# A helical minibinder against a Bacteroidota ester cyclase

The target was an ester cyclase from Bacteroidota, or possibly one domain of it: MITDQTTDGLAKALTQQEIDTLKTFYGLFSKRDYSVIEQILAPDWQDIPLGPDQQDGPAGYKVLVQGFTEAFPDVIVNVHEIFGTHERAGVRAEMVFTHGNEFMGIPPTNQKLTIAIHEFHHLKNGRLEKTWHLEDWLTMLLQTGAWPAKSN

The starting binder had 66 residues: SYKEVLDFLIKYRKLFLKYFEKNKENMSGYLKEILEELFKYHEEVFKEFKKFYKEIEEFEKRKKRR

Predicted structure:
């Protein structure tokens, strides 16, 4: 049975292309091959929420990754789970880097930070259309000693 | 699994709000502003995650009926 056209057709699993797109998306933090960005992100891709000063769309993601990797050259993203259905994917991952430069107004602590990331994506034609993301900022604040914050 | 992610999001929201409200007057103005903005968007993100998990749940139910 061939079938992508089974009775499960509209409720299909994620395709290998969608999985590869997601791995490439997170892999930019370590591989830094920005030439692939327009292959994996739709021109009108939305990052929700946008960071401070983040431009919408693929150009904004490129600048975000470049800025983060320049500030924290050892950054990687470890993808732990990709799950979901065709065109709808959830990701459990973590960002790992040495806090060697200012981050979110917190002076460098030189600690190795691990920040849990939970993201949900809409995809179309193998490219990301929208990404909702949540990072575990509370644990980051505790690791750095910034919580409760008394810094100037 | 997606259920673990949902459980994390529910606990994270409750814990973050509790600690933020207890400590916001002791934060620097810059950090306080950043965290207020992030919390504002946390609710939007949480709402979409709940929608997504309903989709996953329905997909799993359809698989079991077959």
């Amino acid at each position: 049975m061939i079938t992508d056209q089974t009775t499960d057709g509209l409720a299909k699993a994620l395709t290998q292309q969608e999985i590869d797109t997601l791995k490439t998306f997170y892999g930019l933090f370590s591989k830094r091959d920005y030439s692939v960005i327009e292959q994996i992100l739709a021109p009108d891709w939305q990052d929700i929420p946008l960071g401070p000063d983040q431009q919408d769309g693929p150009a904004g993601y490129k600048v975000l990754v470049q800025g983060f990797t320049e500030a924290f050259p050892d950054v990687i993203v470890n993808v732990h789970e990709i799950f979901g259905t065709h065109e709808r994917a959830g990701v459990r991952a973590e960002m790992v880097f040495t806090h060697g430069n200012e981050f979110m107004g917190i002076p460098p602590t030189n600690q190795k930070l691990t920040i849990a990331i939970h993201e949900f994506h809409h995809l179309k034609n193998g490219r990301l259309e929208k990404t909702w993301h949540l990072e575990d900022w509370l644990t980051m604040l505790l690791q750095t000693g910034a919580w409760p914050a008394k810094s100037n | 699994s997606y259920k673990e992610v949902l459980d994390f999001l529910i606990k994270y929201r409750k814990l973050f709000l509790k600690y933020f409200e207890k400590n916001k007057e002791n934060m620097s103005g810059y950090l306080k502003e950043i965290l207020e903005e992030l919390f504002k968007y946390h609710e939007e993100v949480f709402k979409e995650f709940k929608k997504f998990y309903k989709e996953i749940e329905e997909f799993e139910k359809r698989k079991k009926r077959r």

The binder's two helices lay across target strands bearing F83, H118, F120, W132 and L134. Around them were the target's helical residues W137, L138 and L141, loops carrying P49, M104 and W147, and a patch formed by A11, K12, T85 and R88. Every structure and every effect on binding described here was computed, not measured.

At each step, a script made several swaps in the parent sequence, the best binder up to that point. They were carried forward only if the modelled interface improved.

## The R88 patch and other outer contacts

The first step combined F8→K, F52→L and E55→Y. Binder F8 had rested on target H118 and D136, F52 had covered target F83, G84, R88, A89, G90 and F120, and E55 had formed a salt bridge with target R88. The modelled interface deteriorated, and the binder could no longer be placed reliably. Losing two aromatic rings may have removed important packing, though no swap was tested alone.

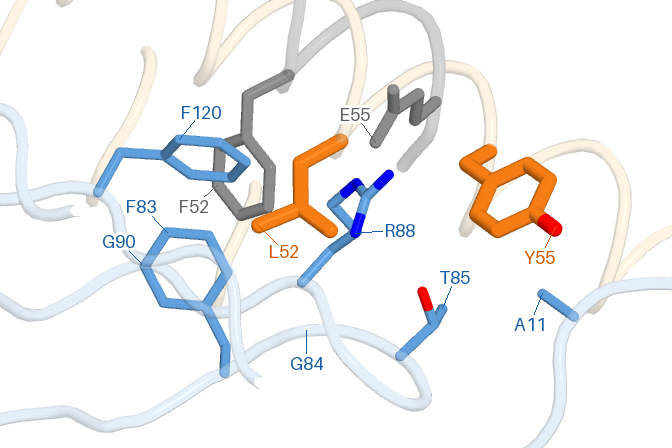
F52→L and E55→Y near target F83, R88 and F120, with old side chains gray, new ones orange and target residues blue. Throughout, dashed lines are the polar contacts of just the one model drawn; the discussion ignores those that don't recur across predictions.

Next came L31→M, R62→K and R66→K. Binder L31 had touched target L141, R62 had grazed target L10 and A11, and R66 had no regular partner. The modelled interface held level. M31 still met target L141 and neither lysine engaged, while binder Y30, I34 and E55 lost some packing. Each swap preserved hydrophobicity or charge, which probably limited its effect.

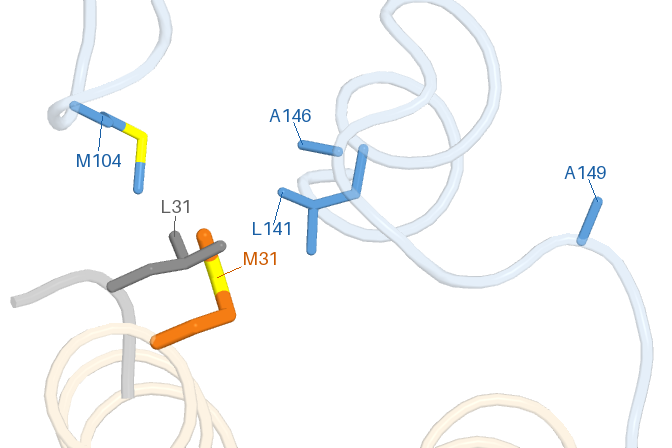
L31→M beside target M104, L141 and A146.

Y2→F, E55→V and R62→K altered the binder's contact with target F83, its salt bridge to target R88 and its light touch on target L10 and A11. This time the modelled interface deteriorated. No dependable pose emerged, so contacts could not explain the result.

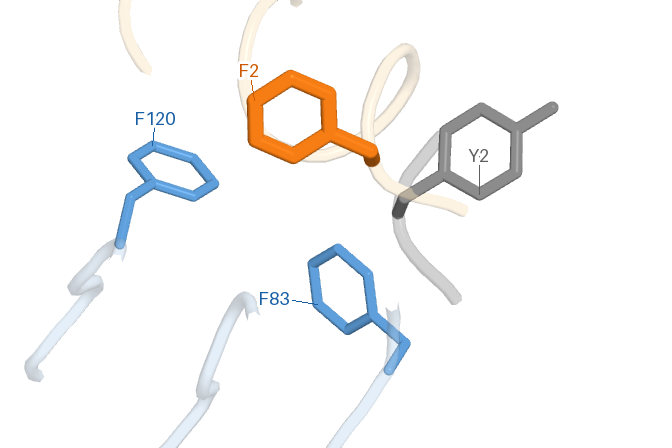
Y2→F near target F83 and F120.

The fourth step paired E48→F with E55→I, replacing glutamates that had lain against target W132 and R88, respectively. Deterioration of the modelled interface followed. Two charged side chains had become hydrophobic, but the binder's position was too uncertain to show which mattered.

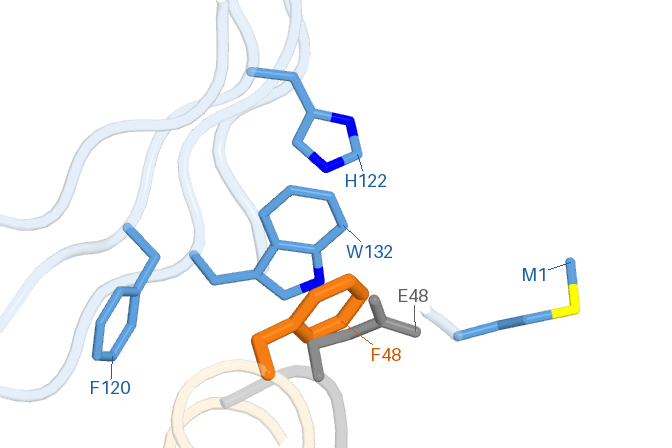
E48→F beside target F120, H122 and W132.

E55→A and F59→W changed the partner of target R88 and a ring that had sat against target A11, K12 and T85. The modelled interface deteriorated, again without a trustworthy placement. Tryptophan may have been too bulky there, although its effect could not be separated from that of the alanine.

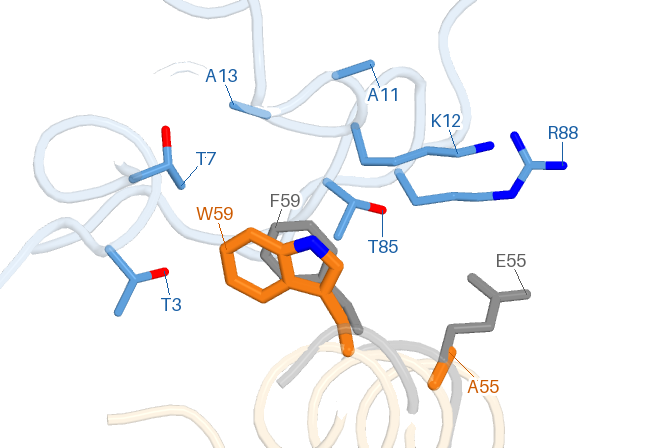
F59→W and E55→A among target A11, K12, T85 and R88.

## The P49 loop and the length of helix 2

The sixth step brought E37→Y, Y41→Q and E55→L. Binder E37 had made no lasting contact, Y41 had leaned on target P49, and E55 had paired with target R88. The modelled interface improved greatly, and this became the parent sequence.

Y37 now lay against target P49 and G51, a surface suited to a flat ring. Q41 retained target P49, reached L134, and hydrogen-bonded to target H133 and E135 as well as the H133 backbone. An amide can both donate and accept hydrogen bonds, which plausibly suited this polar spot. L55 still packed against target R88, so the salt bridge was dispensable in this combination. The gain belonged to the three swaps together.

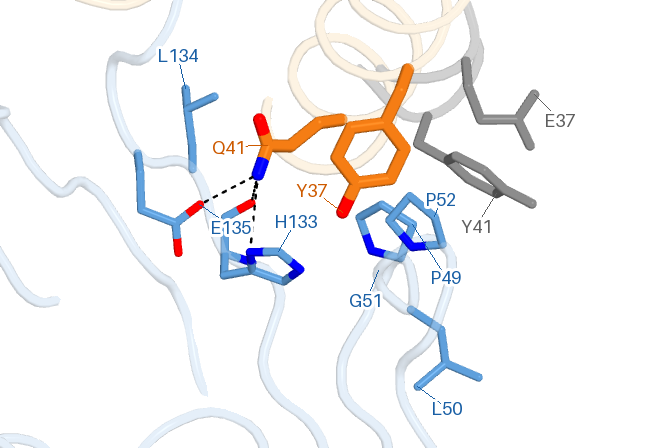
Y41→Q and E37→Y with target P49, G51, H133 and E135.

L9→Q, F20→L and R66→Q followed. Binder L9 had only brushed target L134, F20 had skimmed target W147, and R66 had been free. Little changed in the modelled interface. Q9 lightly touched target H118, F120 and L134, and the other two found no steady partner, suggesting that these positions contributed little.

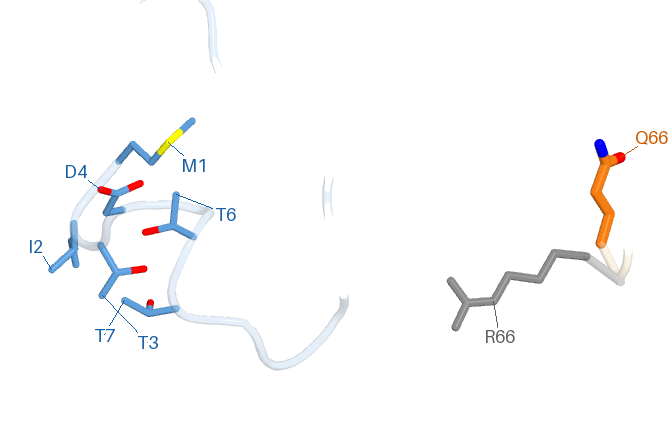
R66→Q near target D4, T6 and T7.

In the eighth step, E48→L replaced a residue that had hydrogen-bonded to target H122 and touched W132, while F59→L replaced the ring against target D4, A11, K12, A13 and T85. The modelled interface deteriorated. L48 packed against target F120 and W132, but L59 held no contact, and binder V45 and F52 lost some packing. Leucine was perhaps too small to cover the ring's patch.

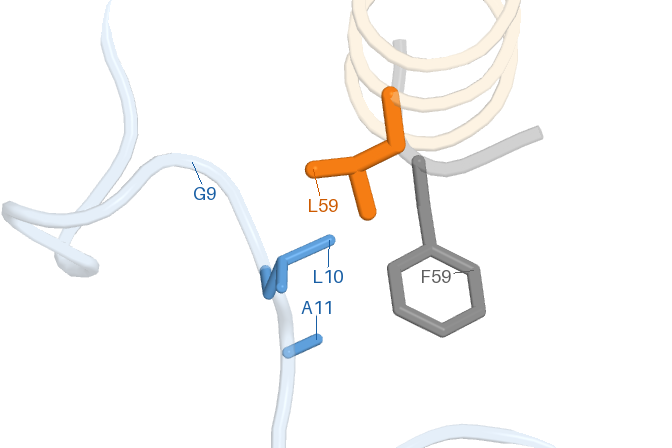
F59→L near target G9, L10 and A11, with the old binder laid onto the new pose.

## The central strands and their borders

V5→L, I34→W and K63→V came together. Binder V5 had nestled against target F83, H118 and F120, I34 had met target M104, and K63 had no partner. The modelled interface was about as good as before, although the pose shifted. L5 kept only target H118, W34 spread over target P52, M104 and W137, and V63 stayed free. New contacts may have offset those that binder S1 and E4 lost with target E81 and R92.

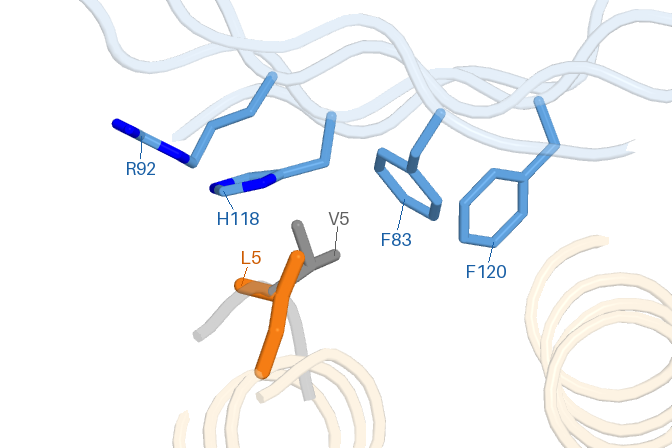
V5→L among target F83, R92, H118 and F120.

The tenth step made L15→A, I34→A and E48→M. The old residues had touched, in turn, target L138 and L142, target M104, and target H122 and W132. No clear change in the modelled interface resulted. Both alanines fell out of contact, and M48 lay on target F120 and W132. Apparently neither the trimmed side chains nor the hydrogen bond to target H122 was essential.

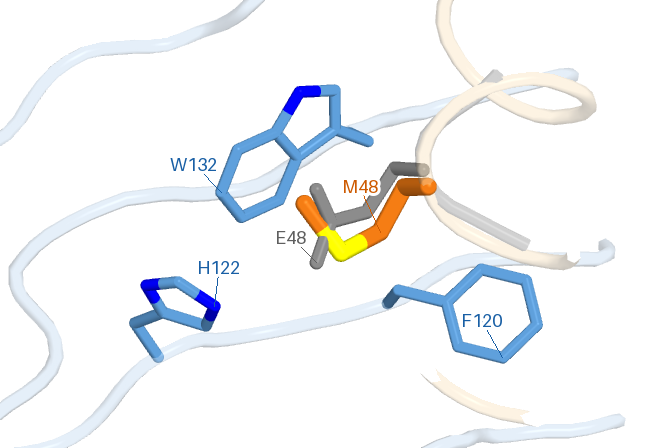
E48→M beside target F120, H122 and W132.

Then came Y2→F, F20→I and V45→K. Binder Y2 had touched target F83, F20 had grazed target W147, and V45 had sat among target F120, W132, H133 and L134. The modelled interface deteriorated sharply. F2 kept its partner and I20 had none. K45 hydrogen-bonded to the target H118 backbone and pressed against target E119, F120, W132 and L134. The likeliest cost was burying a charge in largely hydrophobic surroundings, which a hydrogen bond seldom repays.

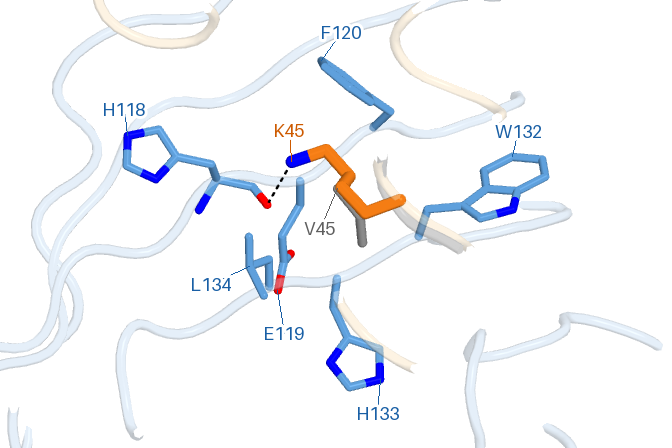
V45→K among target H118, F120, W132 and L134.

I34→Y, Q41→D and L55→E changed the binder's contact with target M104, its hydrogen bonds to target H133 and E135, and its packing on target R88. A large deterioration of the modelled interface came with a shifted pose. Y34 added target P52 and W137, and E55 restored the salt bridge, but D41 kept only target P49. Aspartate is shorter than glutamine, lacks its donor group and may have been repelled by target E135.

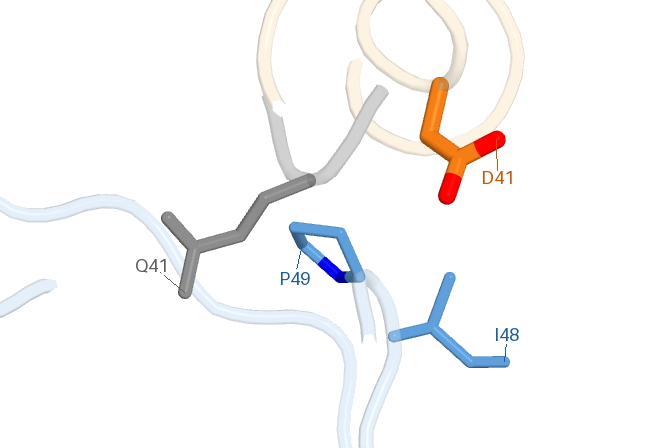
Q41→D near target I48 and P49, with the old binder laid onto the new pose.

The thirteenth step joined M27→F, at a loop residue touching target W147, with Q41→A, at the partner of target H133 and E135. Here the modelled interface deteriorated. F27 scarcely reached target W147, and A41 touched only target P49. Like tyrosine and aspartate, alanine made none of glutamine's hydrogen bonds, which supported a role for the amide without isolating it.

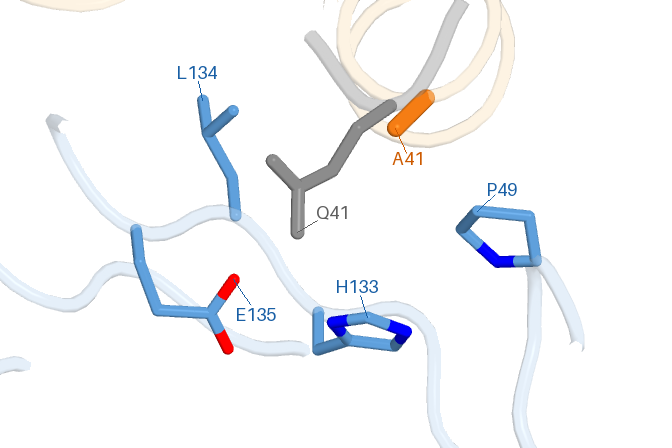
Q41→A with target P49, H133, L134 and E135.

S1→H, Y30→L and E48→L were tried next. The backbone of binder S1 had bonded to target E81, Y30 had covered target M104 and G105, and E48 had met target H122 and W132. The modelled interface deteriorated severely. H1 kept the backbone bond, L30 only skimmed target G105, and L48 rested on target F120 and W132. Binder F52 and L55 also lost contacts, so loosening at both ends of helix 2 may have contributed.

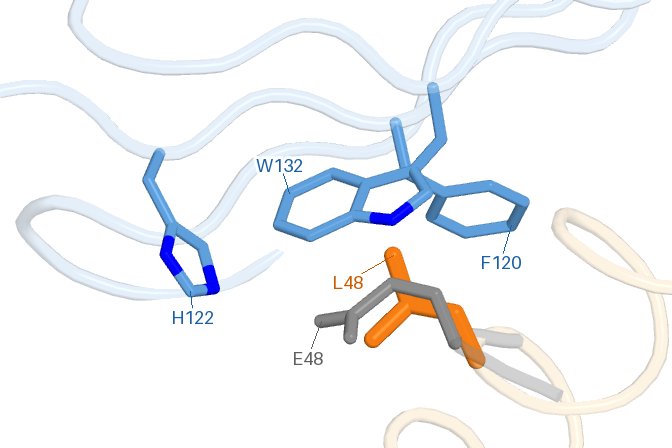
E48→L beside target F120, H122 and W132.

## Helix 1 and the two ends of the site

L15→F and F16→K replaced neighbours that had both touched target L138, with L15 also reaching target L142. The modelled interface stayed much the same. F15 kept both partners, while K16 made no steady contact. This edge seemed tolerant, perhaps because a lysine there could remain in water.

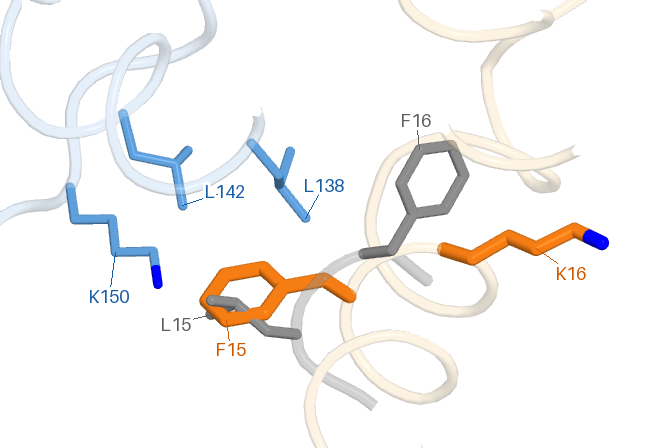
L15→F and F16→K near target L138, L142 and K150.

The sixteenth step paired S1→M with L31→Q. Binder S1 had bonded through its backbone to target E81, and L31 had lain against target W147. The modelled interface improved, and both swaps entered the parent sequence. M1 packed against target E81, and Q31 stayed on target W147. That tryptophan lost binder M27 but gained packing from binder I34 and a backbone hydrogen bond from binder Y19. A better fit around this loop may have helped, though neither swap could be credited alone.

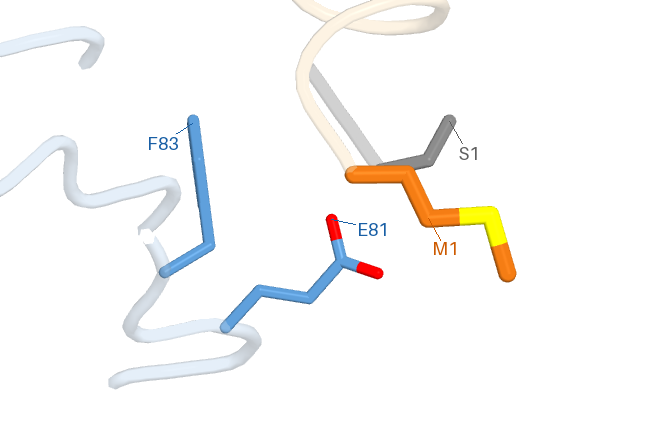
S1→M beside target E81 and F83.

Y2→W, V5→N and F16→L followed. In the new parent sequence, Y2 had no stable contact, V5 touched target F120, and F16 touched target L138. Again the modelled interface improved, and all three swaps were kept. W2 reached target F83, N5 hydrogen-bonded to target H118 while retaining F120, and L16 stayed on target L138. The larger ring and the polar partner for histidine were both plausible contributors.

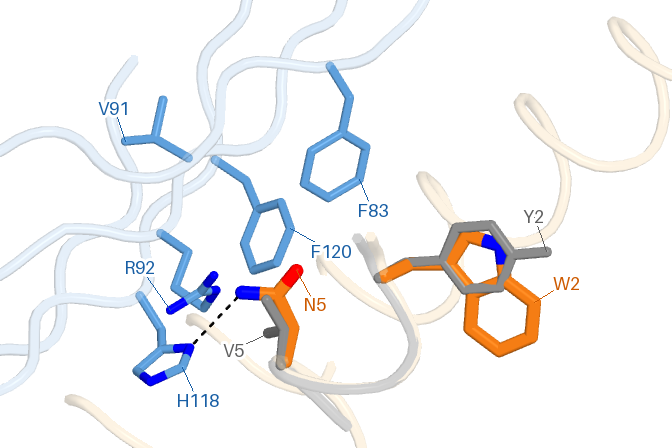
V5→N and Y2→W among target F83, R92, H118 and F120.

N26→E, H42→I and F59→Y altered a faint contact with target P148, a contact with target L134, and the ring against target A11, K12, A13 and T85. The modelled interface deteriorated. E26 packed against target P148, I42 kept target L134, and Y59 kept all but target A13. Binder N5 lost its bond to target H118 and V45 its contact with target L134, but these modest changes did not single out a cause.

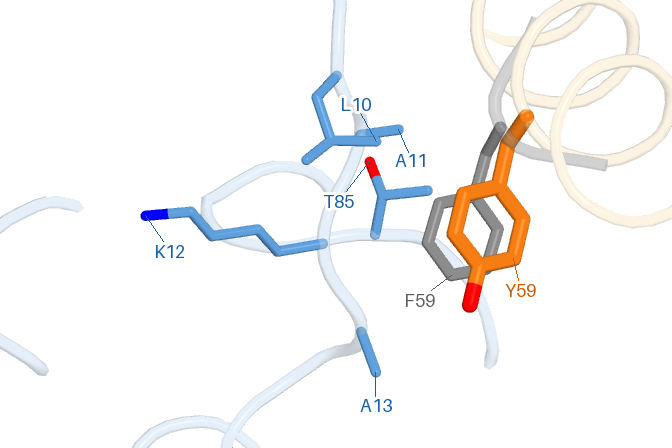
F59→Y among target A11, K12, A13 and T85.

## The whole interface

The best design came from the seventeenth step: MWKENLDFLIKYRKLLLKYFEKNKENMSGYQKEILEYLFKQHEEVFKEFKKFYKLIEEFEKRKKRR

It carried S1→M, Y2→W, V5→N, F16→L, L31→Q, E37→Y, Y41→Q and E55→L. Its modelled interface was confidently placed and greatly improved over the start.

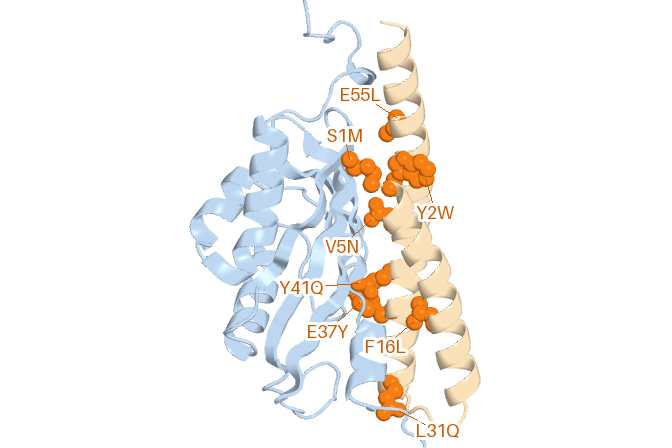
The final complex, with the target pale blue, the binder pale orange and side chains that differ from the start as orange spheres.

The predictions favored a hydrophobic binder face over the target's strands, with F8 on target H118 and L134, a small nonpolar V45 among target F120, W132 and L134, and F49 and F52 by target F120. Further rings suited the margins: W2 on target F83, Y37 on the target's P49 loop and F59 by target A11 and T85. Neutral amides were favored where polar partners lay within reach, chiefly Q41 for target H133 and E135, and also N5 for target H118. Binder positions 15, 16 and 34 tolerated varied side chains, and leucine at 55 served without a salt bridge.

The predictions disfavored designs with lysine at binder position 45, aspartate or alanine at 41, leucine or phenylalanine at 48, any tested replacement of F59, or the joint loss of F8 and F52. Because swaps always came in groups, each of these preferences remained an inference.